# Shaping a minibinder against ribonuclease HI

The target is ribonuclease HI from Enterococcaceae: MQNERIVTVVLKIYIDASTKGNPGPSGGGFMIIGEGLYVQKSFPFTQKLTNHQAEFSVLSSLLDYLLEENLVEHTITVHTDSKVVAQAIAKKFTKNSAFDSLVEEILIKFALFPLLFLKWIPESQNKGADHLARQGLAKALKL

The starting design is a 69-residue minibinder: NEERKERVKEVVKKYLREFAREKGISVEKNEDKIRRIGEAAAVLYGDDDGVSPEEAGLLMIQYFEKLAQ

Folding the sequences together gives this model.
Amino acid sequence: MQNERIVTVVLKIYIDASTKGNPGPSGGGFMIIGEGLYVQKSFPFTQKLTNHQAEFSVLSSLLDYLLEENLVEHTITVHTDSKVVAQAIAKKFTKNSAFDSLVEEILIKFALFPLLFLKWIPESQNKGADHLARQGLAKALKL
Amino acid sequence: NEERKERVKEVVKKYLREFAREKGISVEKNEDKIRRIGEAAAVLYGDDDGVSPEEAGLLMIQYFEKLAQ
Repeated sequence: MQNERIVTVVLKIYIDASTKGNPGPSGGGFMIIGEGLYVQKSFPFTQKLTNHQAEFSVLSSLLDYLLEENLVEHTITVHTDSKVVAQAIAKKFTKNSAFDSLVEEILIKFALFPLLFLKWIPESQNKGADHLARQGLAKALKL
Repeated sequence: NEERKERVKEVVKKYLREFAREKGISVEKNEDKIRRIGEAAAVLYGDDDGVSPEEAGLLMIQYFEKLAQ
């Protein structure tokens, strides 16, 4: 295998959201793994959100975190168990159509990353992010 | 496994280079992007039996098309 320092290793990121009701109190979570990083974040949202809004809001929060931490130039793979998020991002890359302002805001942030990719995964493969999202929801319920 | 991840990476890079040549996009100017997209594909699809290396190549072309100069 490689003996050299792996400074261009892909960052593997997992995201998830958790809501109580639809709309309702919501929380998010993400994990970032690679290049010596092991980051776990869980956080509440202060607004009541639909399931759809929460899933996109976690992605937006992740992108903000990456920008704040100066993790923009890495090769980044984001994994989500939300088909809605994955399809919305894929449609923008392959079709010219207008969507709500939340999706457009996320796509503007996405464009700031030279090598950022997003893929759908089954919920069973996203348990770490699910736990973080449920911790975020618990925080939201205490607000 | 590692063997499948390497196969996905190499097939994806081959597809991207072929696409670049077909569209008049410089492979030389985009070699770093091609390499890094191959590495991302290995992470995304290397353990996914539902996506062949060739299918991964086709999927990653759309990313390359938007990222290439």

The site centers on target strand residues Val10, Lys12, Thr75, Thr77, Leu115, Phe117 and Lys119, which face the binder's second and third helices. All structures and binding effects here are computed, not measured. Each trial mutates the incumbent, the best binder so far.

## 1. Arg36Gly

After Arg36Gly in helix 2, does the binder bind more or less avidly? Far less avidly, the model predicts. Arginine hydrogen-bonds to target Thr75 and the Glu73 backbone, and packs against Leu115. Glycine makes neither bond, only grazes the target and may also weaken the helix. Arginine stays.

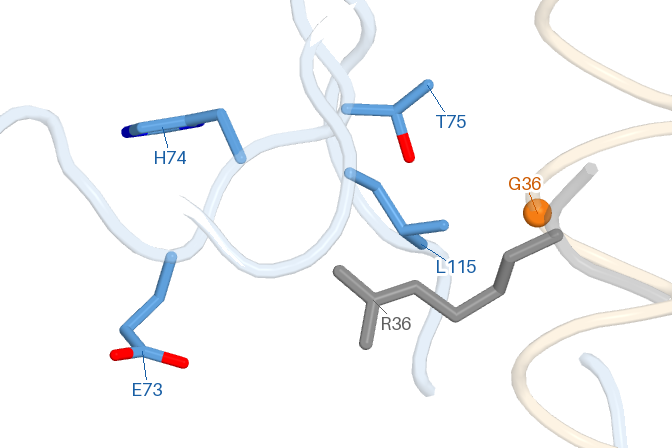
Arg36Gly near target Glu73, Thr75 and Leu115, with the old side chain gray, the new orange and the target blue. Only one of the repeated predictions is pictured each time, with dashes for its possible hydrogen bonds; the text counts only contacts that most of the models share.

## 2. Leu44Met

Does the binder attach better after Leu44Met in helix 2? Yes, it is predicted to, and this becomes the incumbent. Methionine gives up leucine's contact with target His79 but keeps Thr77, Phe117 and Lys119, including the backbone hydrogen bond to Lys119. Its flexible, unbranched chain may settle more comfortably against these strands.

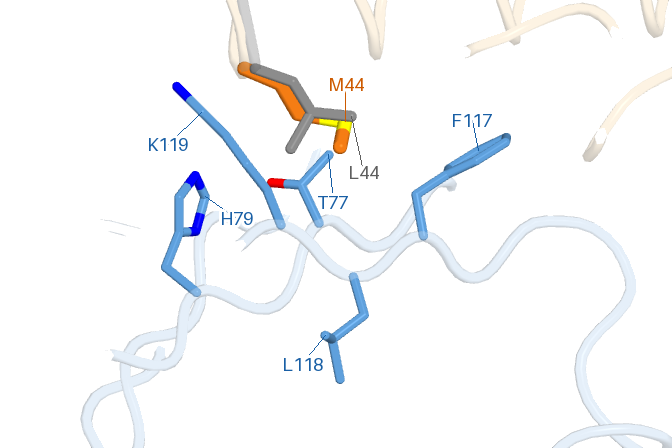
Leu44Met beside target Thr77, His79, Phe117 and Lys119.

## 3. Ile37Glu

How would you rate Ile37Glu in helix 2? Very harmful, by prediction, so it is dropped. Isoleucine rests against target Phe117, whereas the glutamate variant cannot be placed reliably on the target. Burying a charge beside that ring is probably costly.

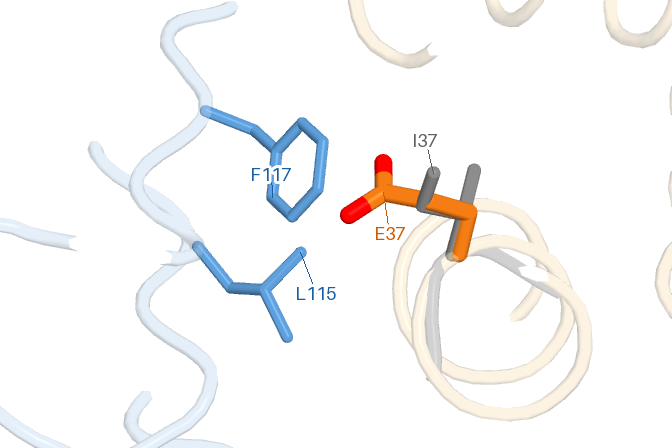
Ile37Glu, overlaid on the earlier pose, near target Leu115 and Phe117.

## 4. Ile37Lys

With Ile37Lys instead, is binding tighter or looser? Much looser, the calculation suggests. Isoleucine's contact with target Phe117 again gives way to an uncertain pose. Both charges fare badly, which points to a need for nonpolar character, and isoleucine remains.

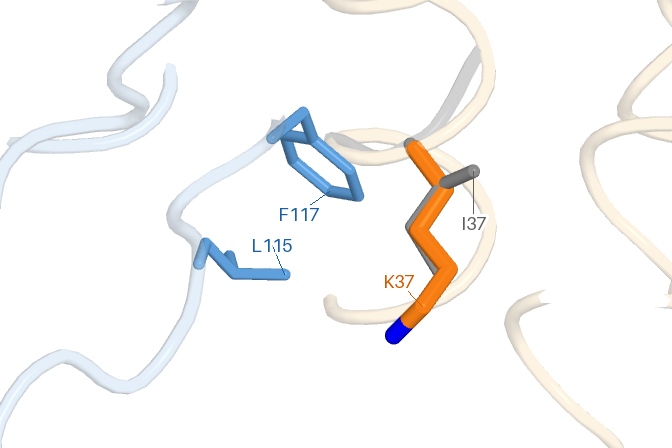
Ile37Lys, overlaid on the earlier pose, near target Leu115 and Phe117.

## 5. Tyr45Phe

Can you say whether Tyr45Phe in helix 2 improves attachment? No, the binder is expected to attach less well, and tyrosine is kept. Both rings lie against target Lys119, so the contacts leave the loss unexplained. The hydroxyl may suit these charged surroundings.

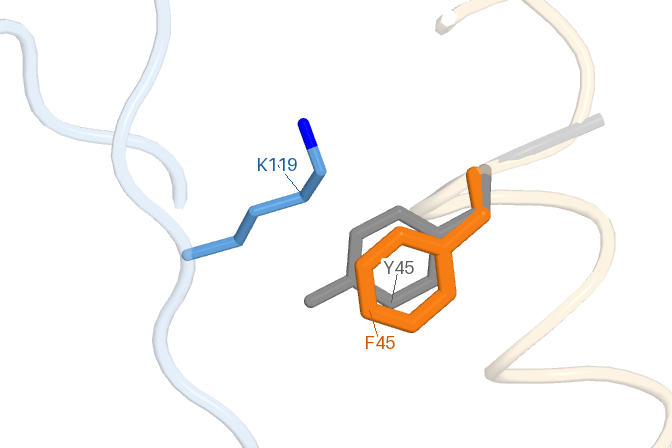
Tyr45Phe beside target Lys119.

## 6. Lys33Val and Ile61Val

What is your verdict on Lys33Val in helix 2 together with Ile61Val in helix 3? Neutral, most likely, as modelled. Neither position touches the target consistently, before or after. The incumbent stands.

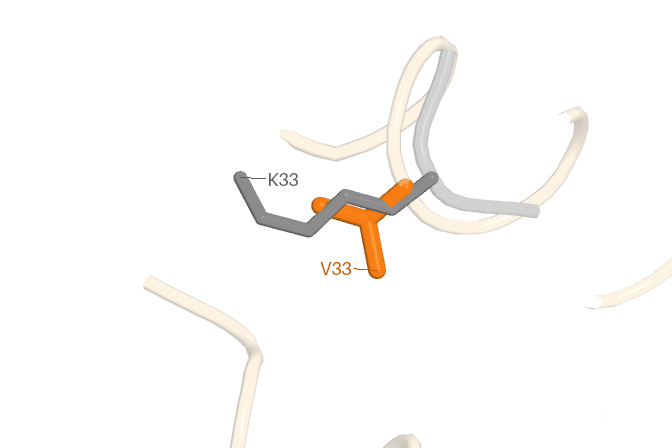
Lys33Val, with no target residue close enough to draw.

## 7. Val43Met

After Val43Met in helix 2, is binding more or less avid? Far less, by prediction, so valine stays. Both side chains meet target Val10 and Lys12. Unchanged partners do not explain the drop, though methionine may be too long for a space that compact valine fits.

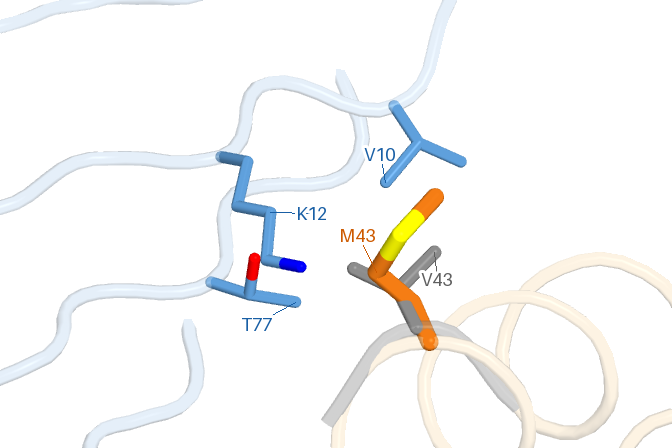
Val43Met near target Val10, Lys12 and Thr77.

## 8. Arg35Tyr

Does Arg35Tyr in helix 2 help the binder attach? No, predicted binding is about as before, and the mutation is set aside. Although next to binder Arg36, this position makes no lasting target contact with either a charge or a ring.

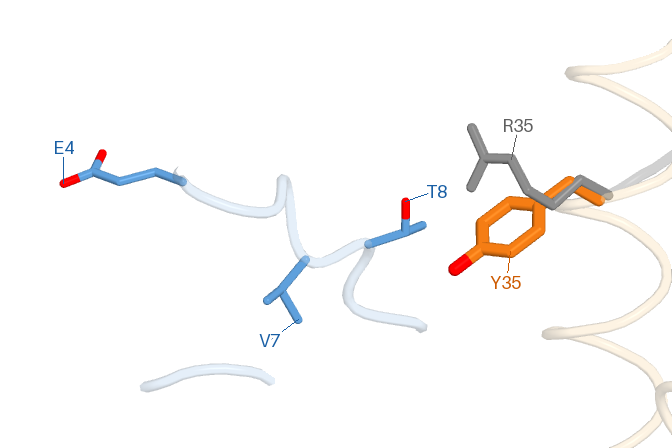
Arg35Tyr near target Glu4, Val7 and Thr8.

## 9. Gly50Asn and Tyr63Glu

How would you rate Gly50Asn, in a loop, combined with Tyr63Glu in helix 3? Beneficial, the model indicates, and both are carried forward. Position 50 has no steady target contact either way. Glu63 still leans on target Phe117 but loses tyrosine's hydrogen bond to the Leu118 backbone, while binder Lys66 leaves target Lys92. These losses do not explain a gain, and neither mutation can be credited alone.

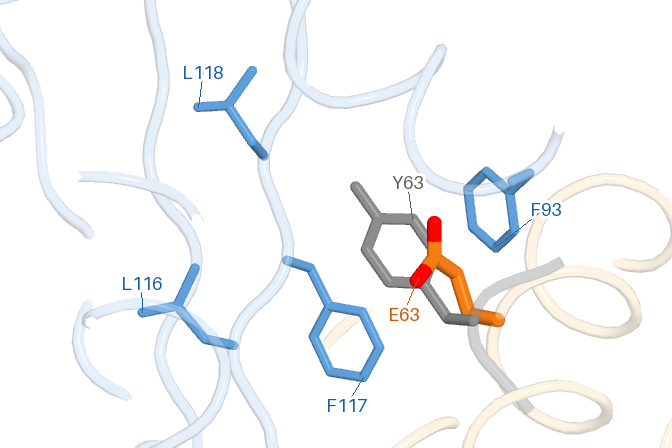
Tyr63Glu near target Phe93, Phe117 and Leu118.

## 10. Val12Thr

Does Val12Thr in the binder's first helix strengthen or weaken binding? Apparently neither; computed binding looks unchanged. Threonine adds polarity in a similar shape, and neither residue engages the target. Valine is retained.

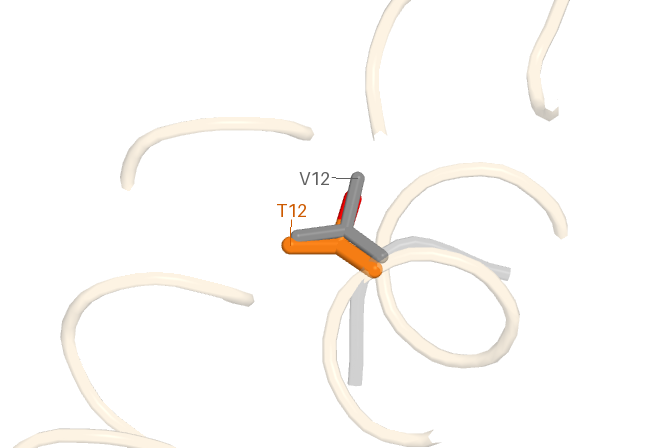
Val12Thr, with no target residue within drawing range.

## 11. Ala68Leu

Is attachment better after Ala68Leu, near the end of helix 3? Yes, according to the prediction, giving a new incumbent. Neither residue holds a contact with the target, so the reason is unclear. Leucine might improve the binder's own packing.

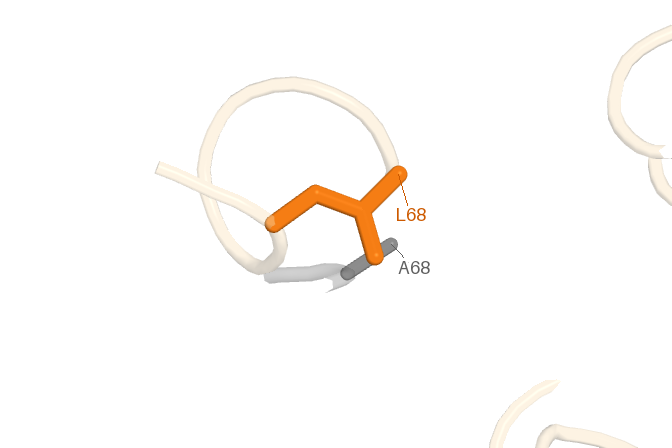
Ala68Leu, with no target residue near enough to show.

## 12. Glu3Ala

How do you judge Glu3Ala in helix 1? Probably neutral for predicted binding, and it is not adopted. The mutation removes a charge at a position that has no steady target partner in either form.

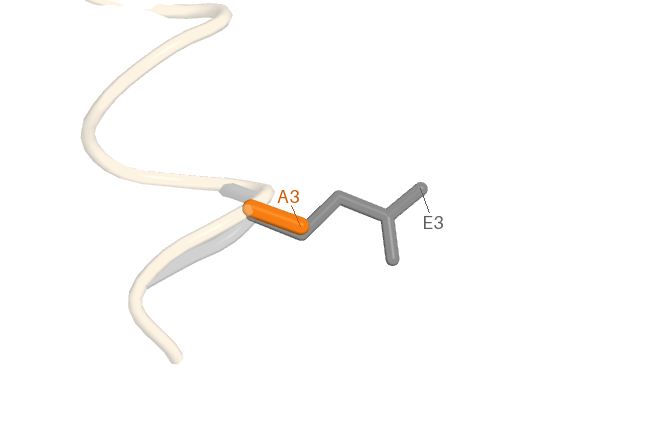
Glu3Ala, with no target residue close enough to appear.

## 13. Glu63Ile

After Glu63Ile in helix 3, does the binder hold on more or less avidly? Much less avidly, it seems from the model, so glutamate stays. Both residues pack against target Phe117, leaving no obvious cause. Isoleucine branches close to the backbone, unlike glutamate or tyrosine, and may fit awkwardly.

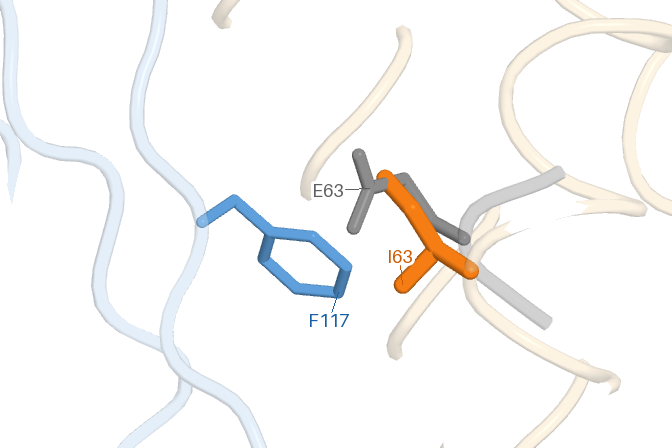
Glu63Ile beside target Phe117.

## 14. Arg36Asn

Would you expect better attachment from Arg36Asn in helix 2? No, the computed binding is weaker, and arginine remains. Asparagine keeps target Leu115 but loses the contact arginine now has with Thr8 and the hydrogen bonds to Glu73 and Thr75. It is polar but presumably too short, although it costs less than glycine did in its own trial.

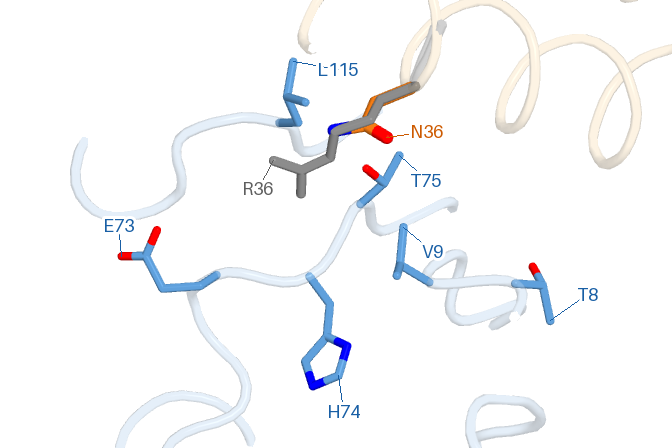
Arg36Asn near target Thr8, Glu73, Thr75 and Leu115.

## 15. Ile37Ser

What rating would you give Ile37Ser in helix 2? Very harmful, the prediction says, and it is discarded. In this incumbent isoleucine only brushes target Leu115 and Phe117, as does serine. Binder Lys66 gains a hydrogen bond to the target's Ala90 backbone, while binder Arg36 loses target Thr8. Given the glutamate and lysine results, isoleucine's nonpolar bulk may support the binding face even with little direct contact.

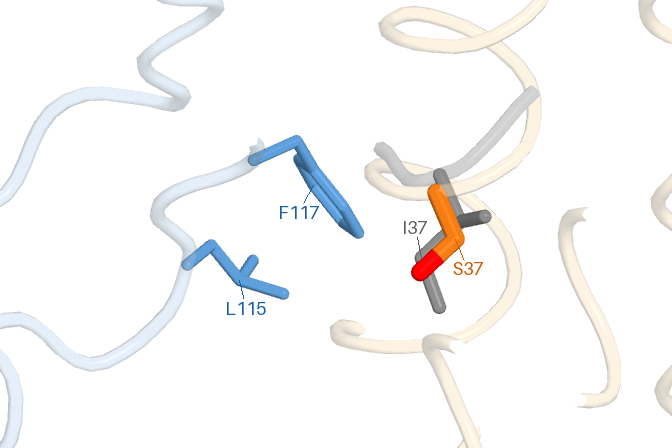
Ile37Ser near target Leu115 and Phe117.

## 16. Val43Met and Met44Tyr

With Val43Met and Met44Tyr together in helix 2, does binding rise or fall? It is predicted to fall sharply, so neither is kept. The incumbent's pair covers target Val10, Lys12, Thr77, Phe117 and Lys119, but the bulkier variant yields no dependable pose. Crowding is plausible, yet Val43Met alone was already very costly, so tyrosine's share is unknown.

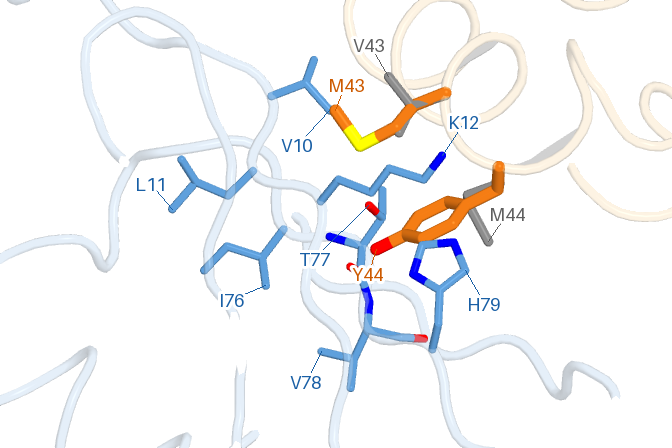
Val43Met and Met44Tyr, overlaid on the earlier pose, near target Val10, Lys12, Thr77 and His79.

## 17. Glu63Arg

Does the binder attach better after Glu63Arg in helix 3? No, far less well in the model, and glutamate stays. Glutamate sits against target Phe117, while the arginine variant finds no convincing placement. A positive charge may be unwelcome near this lysine-bearing surface, though charge cannot be the whole story, since neutral tyrosine was tolerated and neutral isoleucine fared badly.

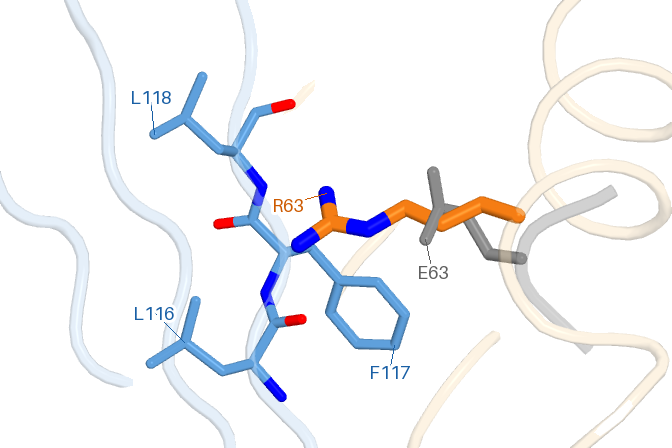
Glu63Arg, overlaid on the earlier pose, near target Leu116, Phe117 and Leu118.

## What the target asks for

The best design, from trial 11, carries Leu44Met, Gly50Asn, Tyr63Glu and Ala68Leu. It is predicted to bind far better than the start, with a confidently modelled interface.

Its sequence is: NEERKERVKEVVKKYLREFAREKGISVEKNEDKIRRIGEAAAVMYGDDDNVSPEEAGLLMIQEFEKLLQ

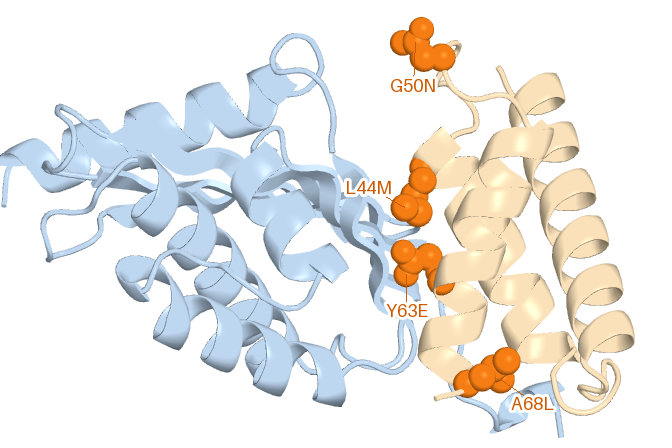
The final complex, with the target pale blue, the binder pale orange and side chains that differ from the start as orange spheres.

The predictions favor a binder that surrounds target Phe117, here with Ala40, Met44, Met60 and Glu63. They favor long, hydrogen-bonding arginine at binder position 36 to reach target Glu73 and Thr75, nonpolar isoleucine at 37, and compact valine at 43 against target Val10 and Lys12. Flexible methionine is preferred to leucine at 44, and tyrosine to phenylalanine at 45. Both meet target Lys119, which also forms a salt bridge with binder Asp48. Binder Ala40, Asp48 and Met60 were never varied, so their requirements are untested.

Glutamate at 63, paired with asparagine at 50, and leucine at 68 are also favored, for reasons the contacts do not reveal. The predictions argue against shortening position 36, making 37 charged or small and polar, lengthening 43 to methionine, or placing isoleucine or arginine at 63.